Interviewer: An arginine on one of the target's helices sits between the antibody's heavy chain (HC) and light chain (LC). The target is a reverse transcriptase zinc-binding domain-containing protein from the PACMAD clade, possibly just one domain.

Target sequence: MECQTSISGDASSGQYSSKSTYDMLFLGSTSFGAFERVWKSWAPSKCSFFLWLAMHSRCWTADRLAKRGLPHPIACPLCDQEEETIQHLLISCVFARQFWYLLLRRSGLPNLSPDNALCSLKDWWSRAVEKVPRDLQSGFNSLVILGAWSLWRHRNDCVFNGRSPSLASVLTLAGDELRMWCLAGAKRLNLLSAVVFVFDPG

Starting Fv: VH: EVQLVESGGGLVQPGGSLRLSCAASGFTFDGIEMNWVRQAPGKGLEWVGFIVDFGNIDTTEYSTSVKGRFTISRDNSKNTLYLQMNSLRAEDTAVYYCARTDGRSYRWFWGQGTLVTVSS VL: DIQMTQSPSSLSASVGDRVTITCRASSSVTNVHWYQQKPGKAPKLLIYDTSSLESGVPSRFSGSGSGTDYTLTISSLQPEDFATYYCQQNNFVPPTFGQGTKLEIK

Backbone model:
Amino acid sequence: MECQTSISGDASSGQYSSKSTYDMLFLGSTSFGAFERVWKSWAPSKCSFFLWLAMHSRCWTADRLAKRGLPHPIACPLCDQEEETIQHLLISCVFARQFWYLLLRRSGLPNLSPDNALCSLKDWWSRAVEKVPRDLQSGFNSLVILGAWSLWRHRNDCVFNGRSPSLASVLTLAGDELRMWCLAGAKRLNLLSAVVFVFDPG
Amino acid sequence: EVQLVESGGGLVQPGGSLRLSCAASGFTFDGIEMNWVRQAPGKGLEWVGFIVDFGNIDTTEYSTSVKGRFTISRDNSKNTLYLQMNSLRAEDTAVYYCARTDGRSYRWFWGQGTLVTVSS
Amino acid sequence: DIQMTQSPSSLSASVGDRVTITCRASSSVTNVHWYQQKPGKAPKLLIYDTSSLESGVPSRFSGSGSGTDYTLTISSLQPEDFATYYCQQNNFVPPTFGQGTKLEIK
């Protein structure tokens, strides 16, 4: 299930309308740093909204469908090894860890790929950003949103269009998004990308 | 302590194939990024490719000069890295080193190298 | 790809001299590593993360720099320092090396 690209009524704007309002009302239950990273980083609104839902485990992954008695995949559509939760899909999944490794490696950042001992997007992100040089932290935060969005899009492509998981495909998606965001004005992200249309932009 | 020993080099004709091995010891081999680097006689260092494993799934990257002709693999039960070289060309003549990437600094620890000569 | 350009390509110096080798990246990198290679031997790490001295390396070796410009300095050259020196960036894929600086001792 997708947060934004499912049935048109629920995800037409790339935002989760009524549940987004609910989560904003509970801003005090979320650390101020996490709020700033999601909403003050350069990203399209739909991507920021997706990340906010993901940090609160509000995305319609298989585990949430199962809790409501709805049809759902048995295992993670990307690794086929564990139950799909949004935290697994984005962070602890072996496919996700390969993706983050290659994305961050190619972006010239320290090896910050998620440790499978950490099951939370929020916890990983907060520790990872502390290890990024200060002048690159803003771009890194945008890259985290971009990477997570790319994994979600690829997951949805596998679930709804019958595609097999492909690291090459999701890295291509991420590279294309990176180009688009930089052209649209993501200047701090562009600092990471200036040497780095490593995903063969030609 | 950390030890990398390459083997399998030799003389081969253009268009031929050769498989190099790198035996590793003194560190936990599983999950470590391993590289192949080559040095043509009298020339500088050129990265060939790397492999890193995530559980039972390997991820590889190659330089454009060898992509499609060379394949990197590993056998974690034997602590051994491999380089399969196909469709060899004279310009592939070099000493081939394996190198372990340190996960924190991305600095390399090198083996001793094995010579591959591609000549008619 | 990021090109690493070393200067000079070769250098002759006397024991006791201060020697500086420079490395310029075609685009900003976050750090570089420095290696020493003697004839017939594998490269040996000297300096990692721009300025951190590898264990067992004499303190006469030092590194500095940022962005695109990096240096390796040998403060008092010794006879055993005859070698070729390489800088490396490994921040970005593909990892790339400088073309090397051959240091000859008079």
């Amino acid at each position: 299930m997708e947060c934004q690209t499912s049935i048109s009524g629920d995800a037409s704007s790339g935002q989760y309308s009524s549940k987004s309002t609910y989560d904003m009302l509970f801003l005090g239950s979320t650390s101020f740093g996490a709020f700033e990273r999601v909403w003050k980083s350069w990203a399209p609104s739909k991507c920021s909204f997706f990340l906010w839902l993901a940090m609160h485990s509000r995305c319609w992954t298989a585990d949430r469908l199962a809790k409501r008695g709805l049809p759902h995949p048995i295992a993670c559509p990307l690794c086929d090894q564990e139950e799909e939760t949004i935290q697994h899909l984005l962070i602890s999944c072996v496919f996700a860890r390969q993706f983050w490794y290659l994305l961050l490696r190619r972006s010239g950042l320290p090896n910050l790929s998620p440790d499978n001992a950490l099951c939370s997007l929020k916890d990983w992100w907060s520790r990872a950003v502390e290890k990024v040089p200060r002048d690159l932290q803003s771009g890194f935060n945008s890259l985290v949103i971009l990477g997570a969005w790319s994994l979600w899009r690829h997951r949805n492509d596998c679930v709804f269009n019958g595609r097999s998981p492909s690291l090459a495909s999701v890295l291509t998606l991420a590279g294309d998004e990176l180009r688009m965001w930089c052209l649209a004005g993501a200047k701090r992200l562009n600092l990471l990308s200036a040497v780095v249309f490593v995903f063969d932009p030609g | 302590e950390v030890q990398l020993v390459e083997s399998g080099g030799g003389l081969v004709q253009p268009g031929g194939s050769l498989r190099l091995s790198c035996a590793a010891s003194g560190f936990t081999f599983d999950g470590i990024e391993m590289n192949w680097v080559r040095q043509a006689p009298g020339k500088g260092l050129e990265w060939v490719g790397f492999i890193v494993d995530f559980g039972n799934i390997d991820t590889t990257e190659y330089s454009t000069s060898v992509k499609g002709r060379f394949t990197i693999s590993r056998d974690n039960s034997k602590n051994t890295l491999y380089l399969q070289m196909n469709s060899l060309r004279a310009e592939d003549t070099a000493v081939y080193y394996c190198a372990r990437t340190d996960g924190r600094s991305y600095r390399w620890f090198w083996g001793q190298g094995t010579l591959v000569t591609v000549s008619s | 790809d990021i090109q690493m350009t070393q200067s000079p390509s070769s250098l002759s110096a006397s024991v006791g001299d201060r020697v500086t080798i420079t490395c310029r990246a075609s685009s900003s990198v976050t750090n570089v590593h420095w290696y020493q290679q003697k004839p017939g031997k594998a490269p040996k790490l000297l300096i990692y993360d721009t300025s951190s001295l590898e264990s067992g390396v004499p303190s006469r070796f030092s590194g500095s720099g940022s962005g695109t410009d990096y240096t390796l300095t040998i403060s008092s050259l010794q006879p055993e320092d005859f070698a070729t020196y390489y800088c490396q960036q490994n921040n970005f894929v593909p990892p790339t090396f400088g073309q090397g600086t051959k240091l000859e001792i008079k």

What surrounds that arginine?

Designer: It is R105, which forms a salt bridge with HC E33, hydrogen-bonds to LC N90 and lies against HC Y106. The HC also covers Q98, Y101 and L102, while the LC reaches the loop at G108. Residues without a chain label are the target's, and antibody numbering is sequential along each chain. All structures and changes in binding here are computed, with no measurement to confirm them. Each design is compared with the template, the best so far.

Interviewer: What happens with HC F54N and LC V93E?

Designer: The design scores far below the template, with no reliable pose. HC F54, in CDR-H2, covers R97, Q98 and Y101, and LC V93, in CDR-L3, lies against R105 and R106. Polar replacements may sacrifice that packing, though either could be responsible.

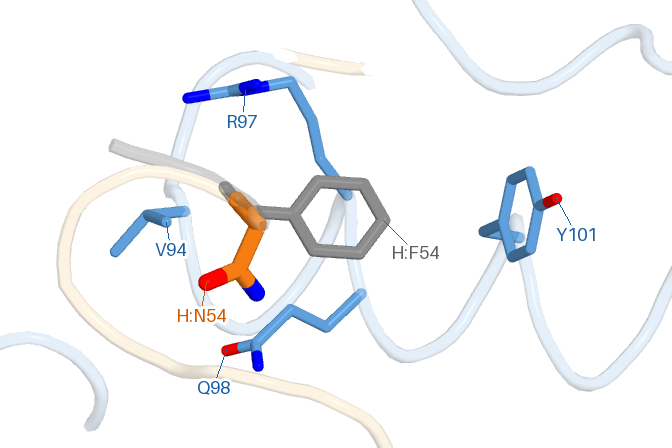
HC F54N laid onto the template's pose near R97, Q98 and Y101, with the old side chain gray, the new one orange and target residues blue. The close-ups each come from a single predicted structure, whose polar contacts are dashed; only those that persist from model to model count as bonds in the text.

Interviewer: And HC F50Y/F54Y/Y106N with LC S28D?

Designer: It comes out far behind in the prediction, and its placement is uncertain. Hydroxyls are added to the rings against L102 and Y101, and CDR-H3 loses the ring against R105 and N111. LC S28 has no steady contact to lose. The effects can't be separated.

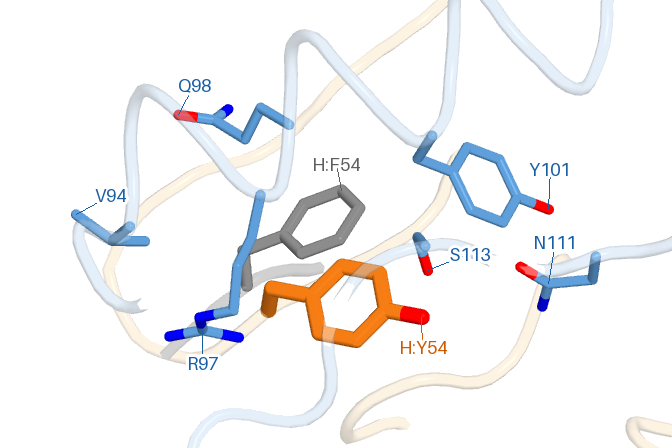
HC F54Y laid onto the template's pose beside R97, Q98 and Y101.

Interviewer: What about HC D58T/Y106M?

Designer: That scores about level. HC 58 only grazes Q98 either way. Methionine gives up the tyrosine's hydrogen bond to the N111 backbone, but still lies against R105 and reaches P110, so a flexible nonpolar chain seems an adequate substitute.

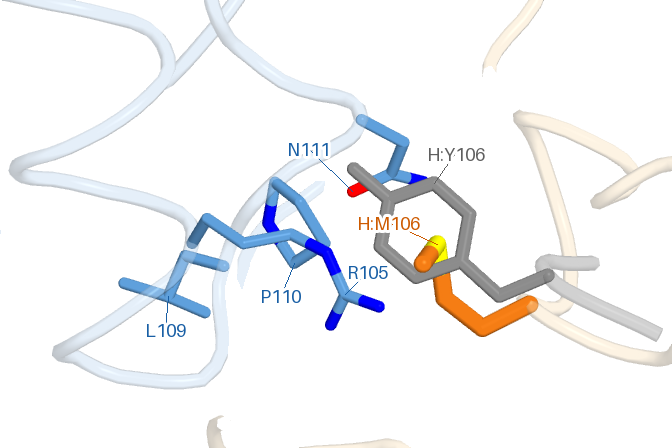
HC Y106M with R105, P110 and N111.

Interviewer: How does HC F50A/D58N fare?

Designer: Far below the template, without a dependable pose. Alanine removes the ring resting on L102, plausibly leaving a cavity. Since HC 58 has just tolerated threonine, I suspect the lost ring more.

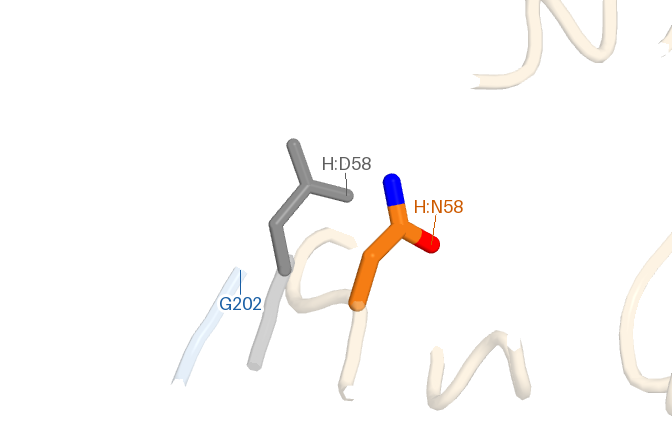
HC D58N near G202.

Interviewer: And HC R104P with LC T30R?

Designer: This comes out ahead in the prediction and becomes the template. In CDR-L1, threonine only brushes G108 and L136. Arginine reaches the backbone of S107, G108 and L191 with hydrogen bonds and lies against L136; its guanidinium suits exposed carbonyls. In CDR-H3, HC 104 goes from no steady contact to a backbone hydrogen bond with N111, perhaps because proline stiffens the loop. Either or both could help.

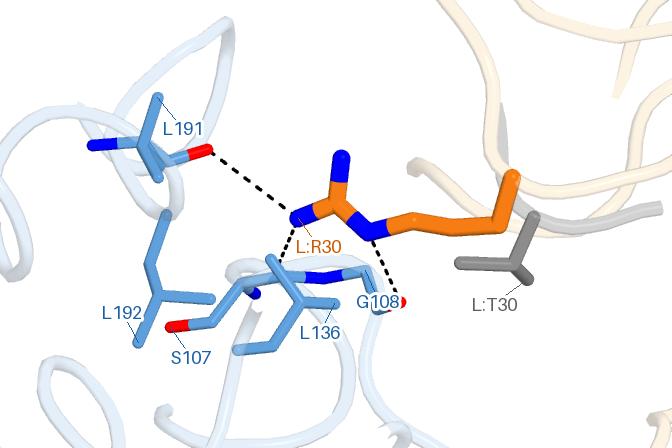
LC T30R with S107, G108, L136 and L191.

Interviewer: What do HC Y106L and LC N91Q do?

Designer: They put the design far behind, with no trustworthy pose. HC Y106 spans R105, P110 and N111, and branched leucine may fit there less easily than methionine. LC N91 only skims R105 and G108, but glutamine could contribute too.

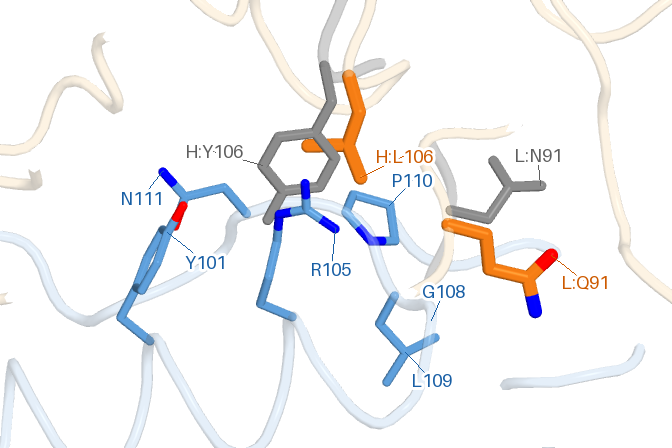
HC Y106L and LC N91Q around R105, G108, P110 and N111.

Interviewer: And HC D58H/P104K?

Designer: The score hardly moves. HC 58 still only grazes Q98, and lysine loses the backbone bond to N111. New contacts elsewhere, including a salt bridge from HC K67 to D200, may compensate. The template stays.

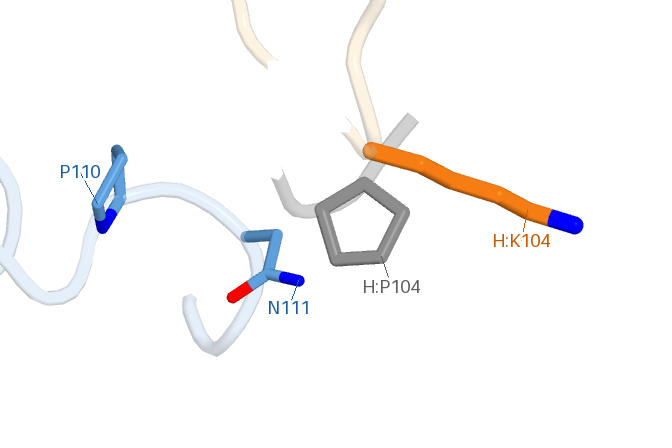
HC P104K beside P110 and N111.

Interviewer: What about HC V52I/I57Y in CDR-H2?

Designer: It scores above the template, and both carry forward. HC 52 rests on Y101 before and after. HC 57 trades contact with Q98 for packing on V94 and a hydrogen bond to Q81. Tyrosine offers both a nonpolar face and a polar tip, making it the likelier contributor.

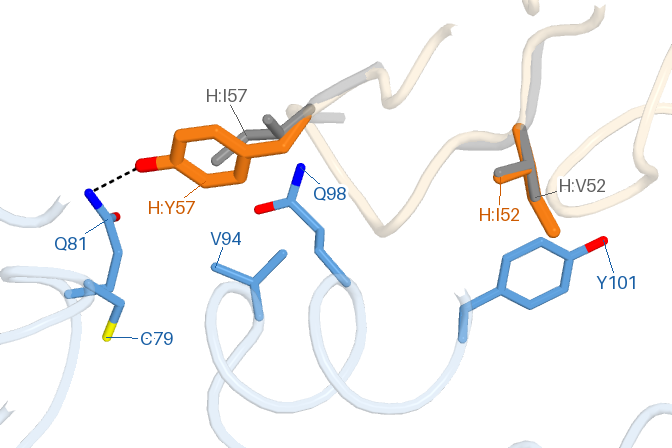
HC I57Y and V52I with Q81, V94, Q98 and Y101.

Interviewer: And LC R30K/N90L?

Designer: Predicted binding falls far behind, and the pose is unresolved. Lysine keeps the charge but lacks the forked tip that arginine offers the S107 and G108 backbone. Leucine cannot make asparagine's side-chain hydrogen bond to R105. Either loss might matter.

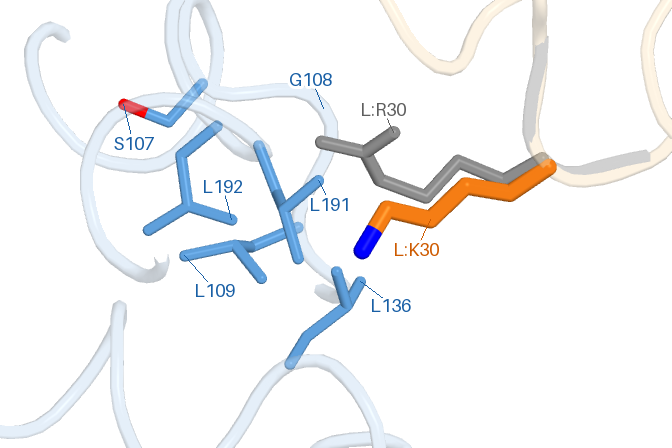
LC R30K laid onto the template's pose near S107, G108 and L136.

Interviewer: How about HC N56P/G103K with LC N91Y/V93L?

Designer: That comes out ahead and is the new template. LC Y91 lies against G108 and P110, where asparagine made only glancing contact with the loop. LC L93 extends valine's contact with R105 to R106. Larger side chains plausibly fill this space better. HC 56 stays clear of the target, and HC 103 remains marginal near N111. Elsewhere, HC F50 shifts from Y101 to L102, and HC Y106 bonds to the P110 backbone. No single mutation can take the credit.

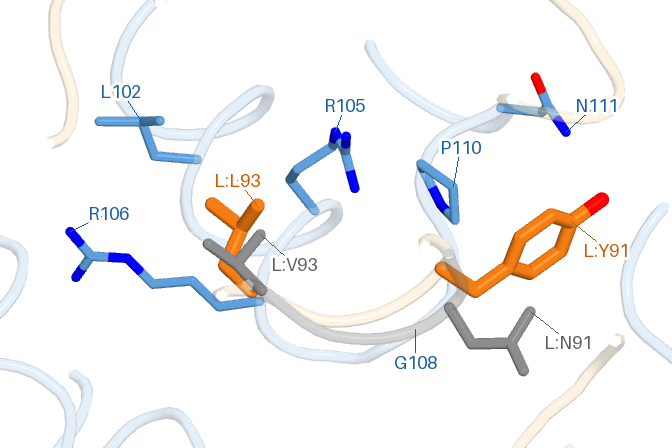
LC N91Y and V93L with R105, R106, G108 and P110.

Interviewer: And HC D102E/R107Y in CDR-H3?

Designer: It scores below the template. Neither position has a steady target contact before or after, so any effect seems indirect. HC P104 loses its bond to N111, HC Y106 changes backbone partners and HC F50 leaves L102, suggesting a shifted loop.

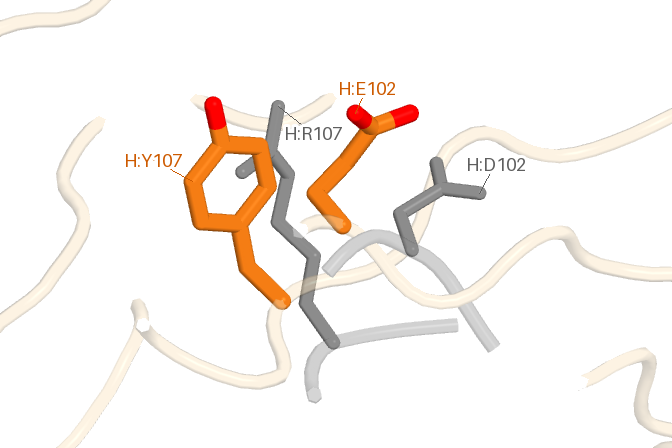
HC D102E and R107Y, with no target residue close enough to draw.

Interviewer: What does HC I52V/Y106M give?

Designer: Roughly a tie. Valine still meets Y101. Methionine keeps R105 and P110 but gives up N111 and the bond to the P110 backbone. HC Y57 also loses its bond to Q81, while backbone bonds to D200 and R105 appear elsewhere. Neither mutation is kept.

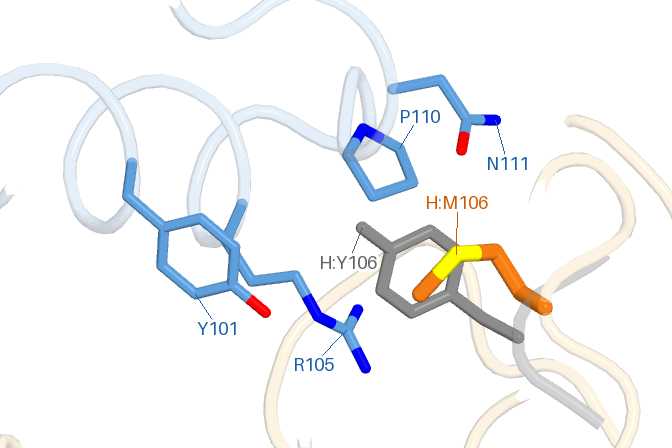
HC Y106M with Y101, R105, P110 and N111.

Interviewer: And HC I52V/W108K?

Designer: This lands far below the template, with no credible pose. Valine against Y101 is tolerated in other designs, which points toward HC W108K. That tryptophan has no steady target contact, so it may instead support CDR-H3 or the pairing of the chains.

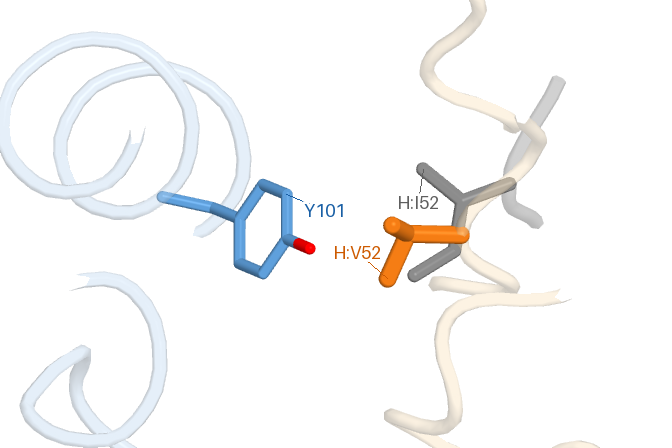
HC I52V beside Y101.

Interviewer: What about HC Y57F/P104D with LC R30L/L93I?

Designer: It comes out behind in the prediction. Phenylalanine keeps V94, adding F95 and a backbone bond to Q98, but has no hydroxyl for Q81. Aspartate loses the bond to N111. LC L30 packs against L109 and P110 in place of arginine's hydrogen bonds, and LC I93 loses R106. The new packing apparently doesn't repay these combined losses.

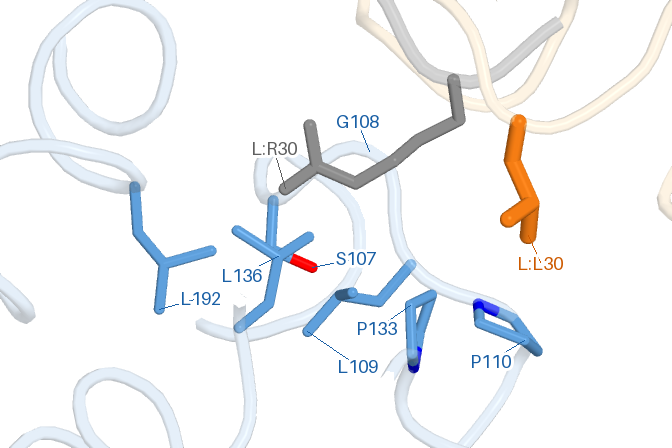
LC R30L with S107, G108, L109 and P110.

Interviewer: And HC I52V with LC N31S?

Designer: The score is essentially unchanged, so the template stays. Valine again meets Y101, and LC 31 has no steady contact in either form. The extra carbon at HC 52 seems to matter little.

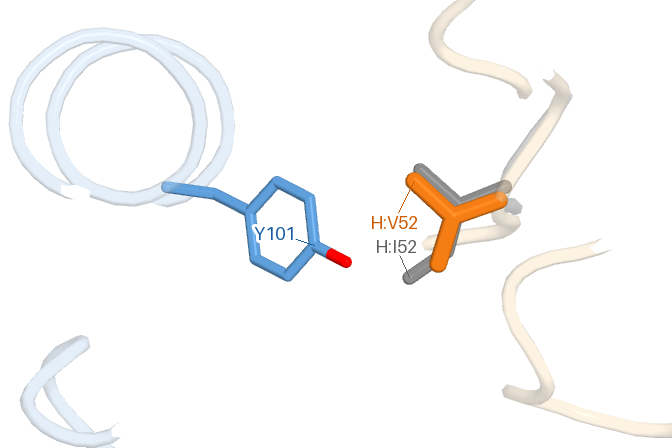
HC I52V next to Y101.

Interviewer: Which design is best overall?

Designer: The one carrying HC V52I/N56P/I57Y/G103K/R104P and LC T30R/N91Y/V93L. It scores far above the start, with a confidently predicted interface.

Its sequence: VH: EVQLVESGGGLVQPGGSLRLSCAASGFTFDGIEMNWVRQAPGKGLEWVGFIIDFGPYDTTEYSTSVKGRFTISRDNSKNTLYLQMNSLRAEDTAVYYCARTDKPSYRWFWGQGTLVTVSS VL: DIQMTQSPSSLSASVGDRVTITCRASSSVRNVHWYQQKPGKAPKLLIYDTSSLESGVPSRFSGSGSGTDYTLTISSLQPEDFATYYCQQNYFLPPTFGQGTKLEIK

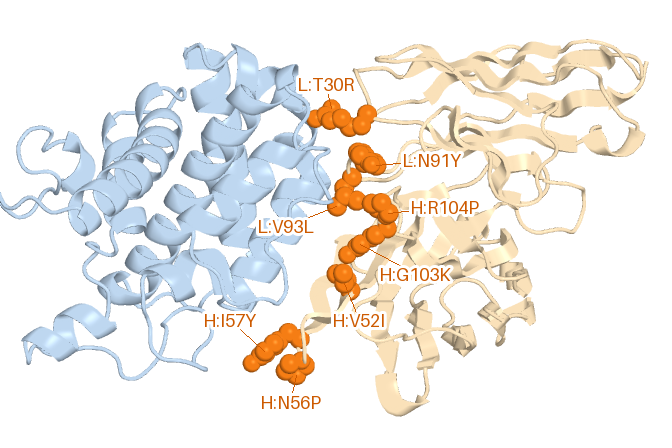
The final complex, with the target pale blue, the binder pale orange and side chains that differ from the start as orange spheres.

Interviewer: So what does this target want from a binder?

Designer: The predictions favor surrounding R105 with an acid at HC 33, asparagine at LC 90, and tyrosine or methionine at HC 106, with HC E61 pairing with R106. Along the helix, they favor phenylalanines at HC 50 and 54, valine or isoleucine at HC 52, and tyrosine at HC 57, with HC T59 bonding to Q98. Around R106 through P110, they favor LC R30 for backbone hydrogen bonds, and LC Y91, F92 and L93 for packing.

Most of these preferences are inferred from combined mutations. With that caution, the predictions argue against replacing the packing rings with small or polar side chains, removing hydrogen-bonding groups at LC 30 and 90, or treating CDR-H3 residues such as HC W108 as free to change because they don't touch the target.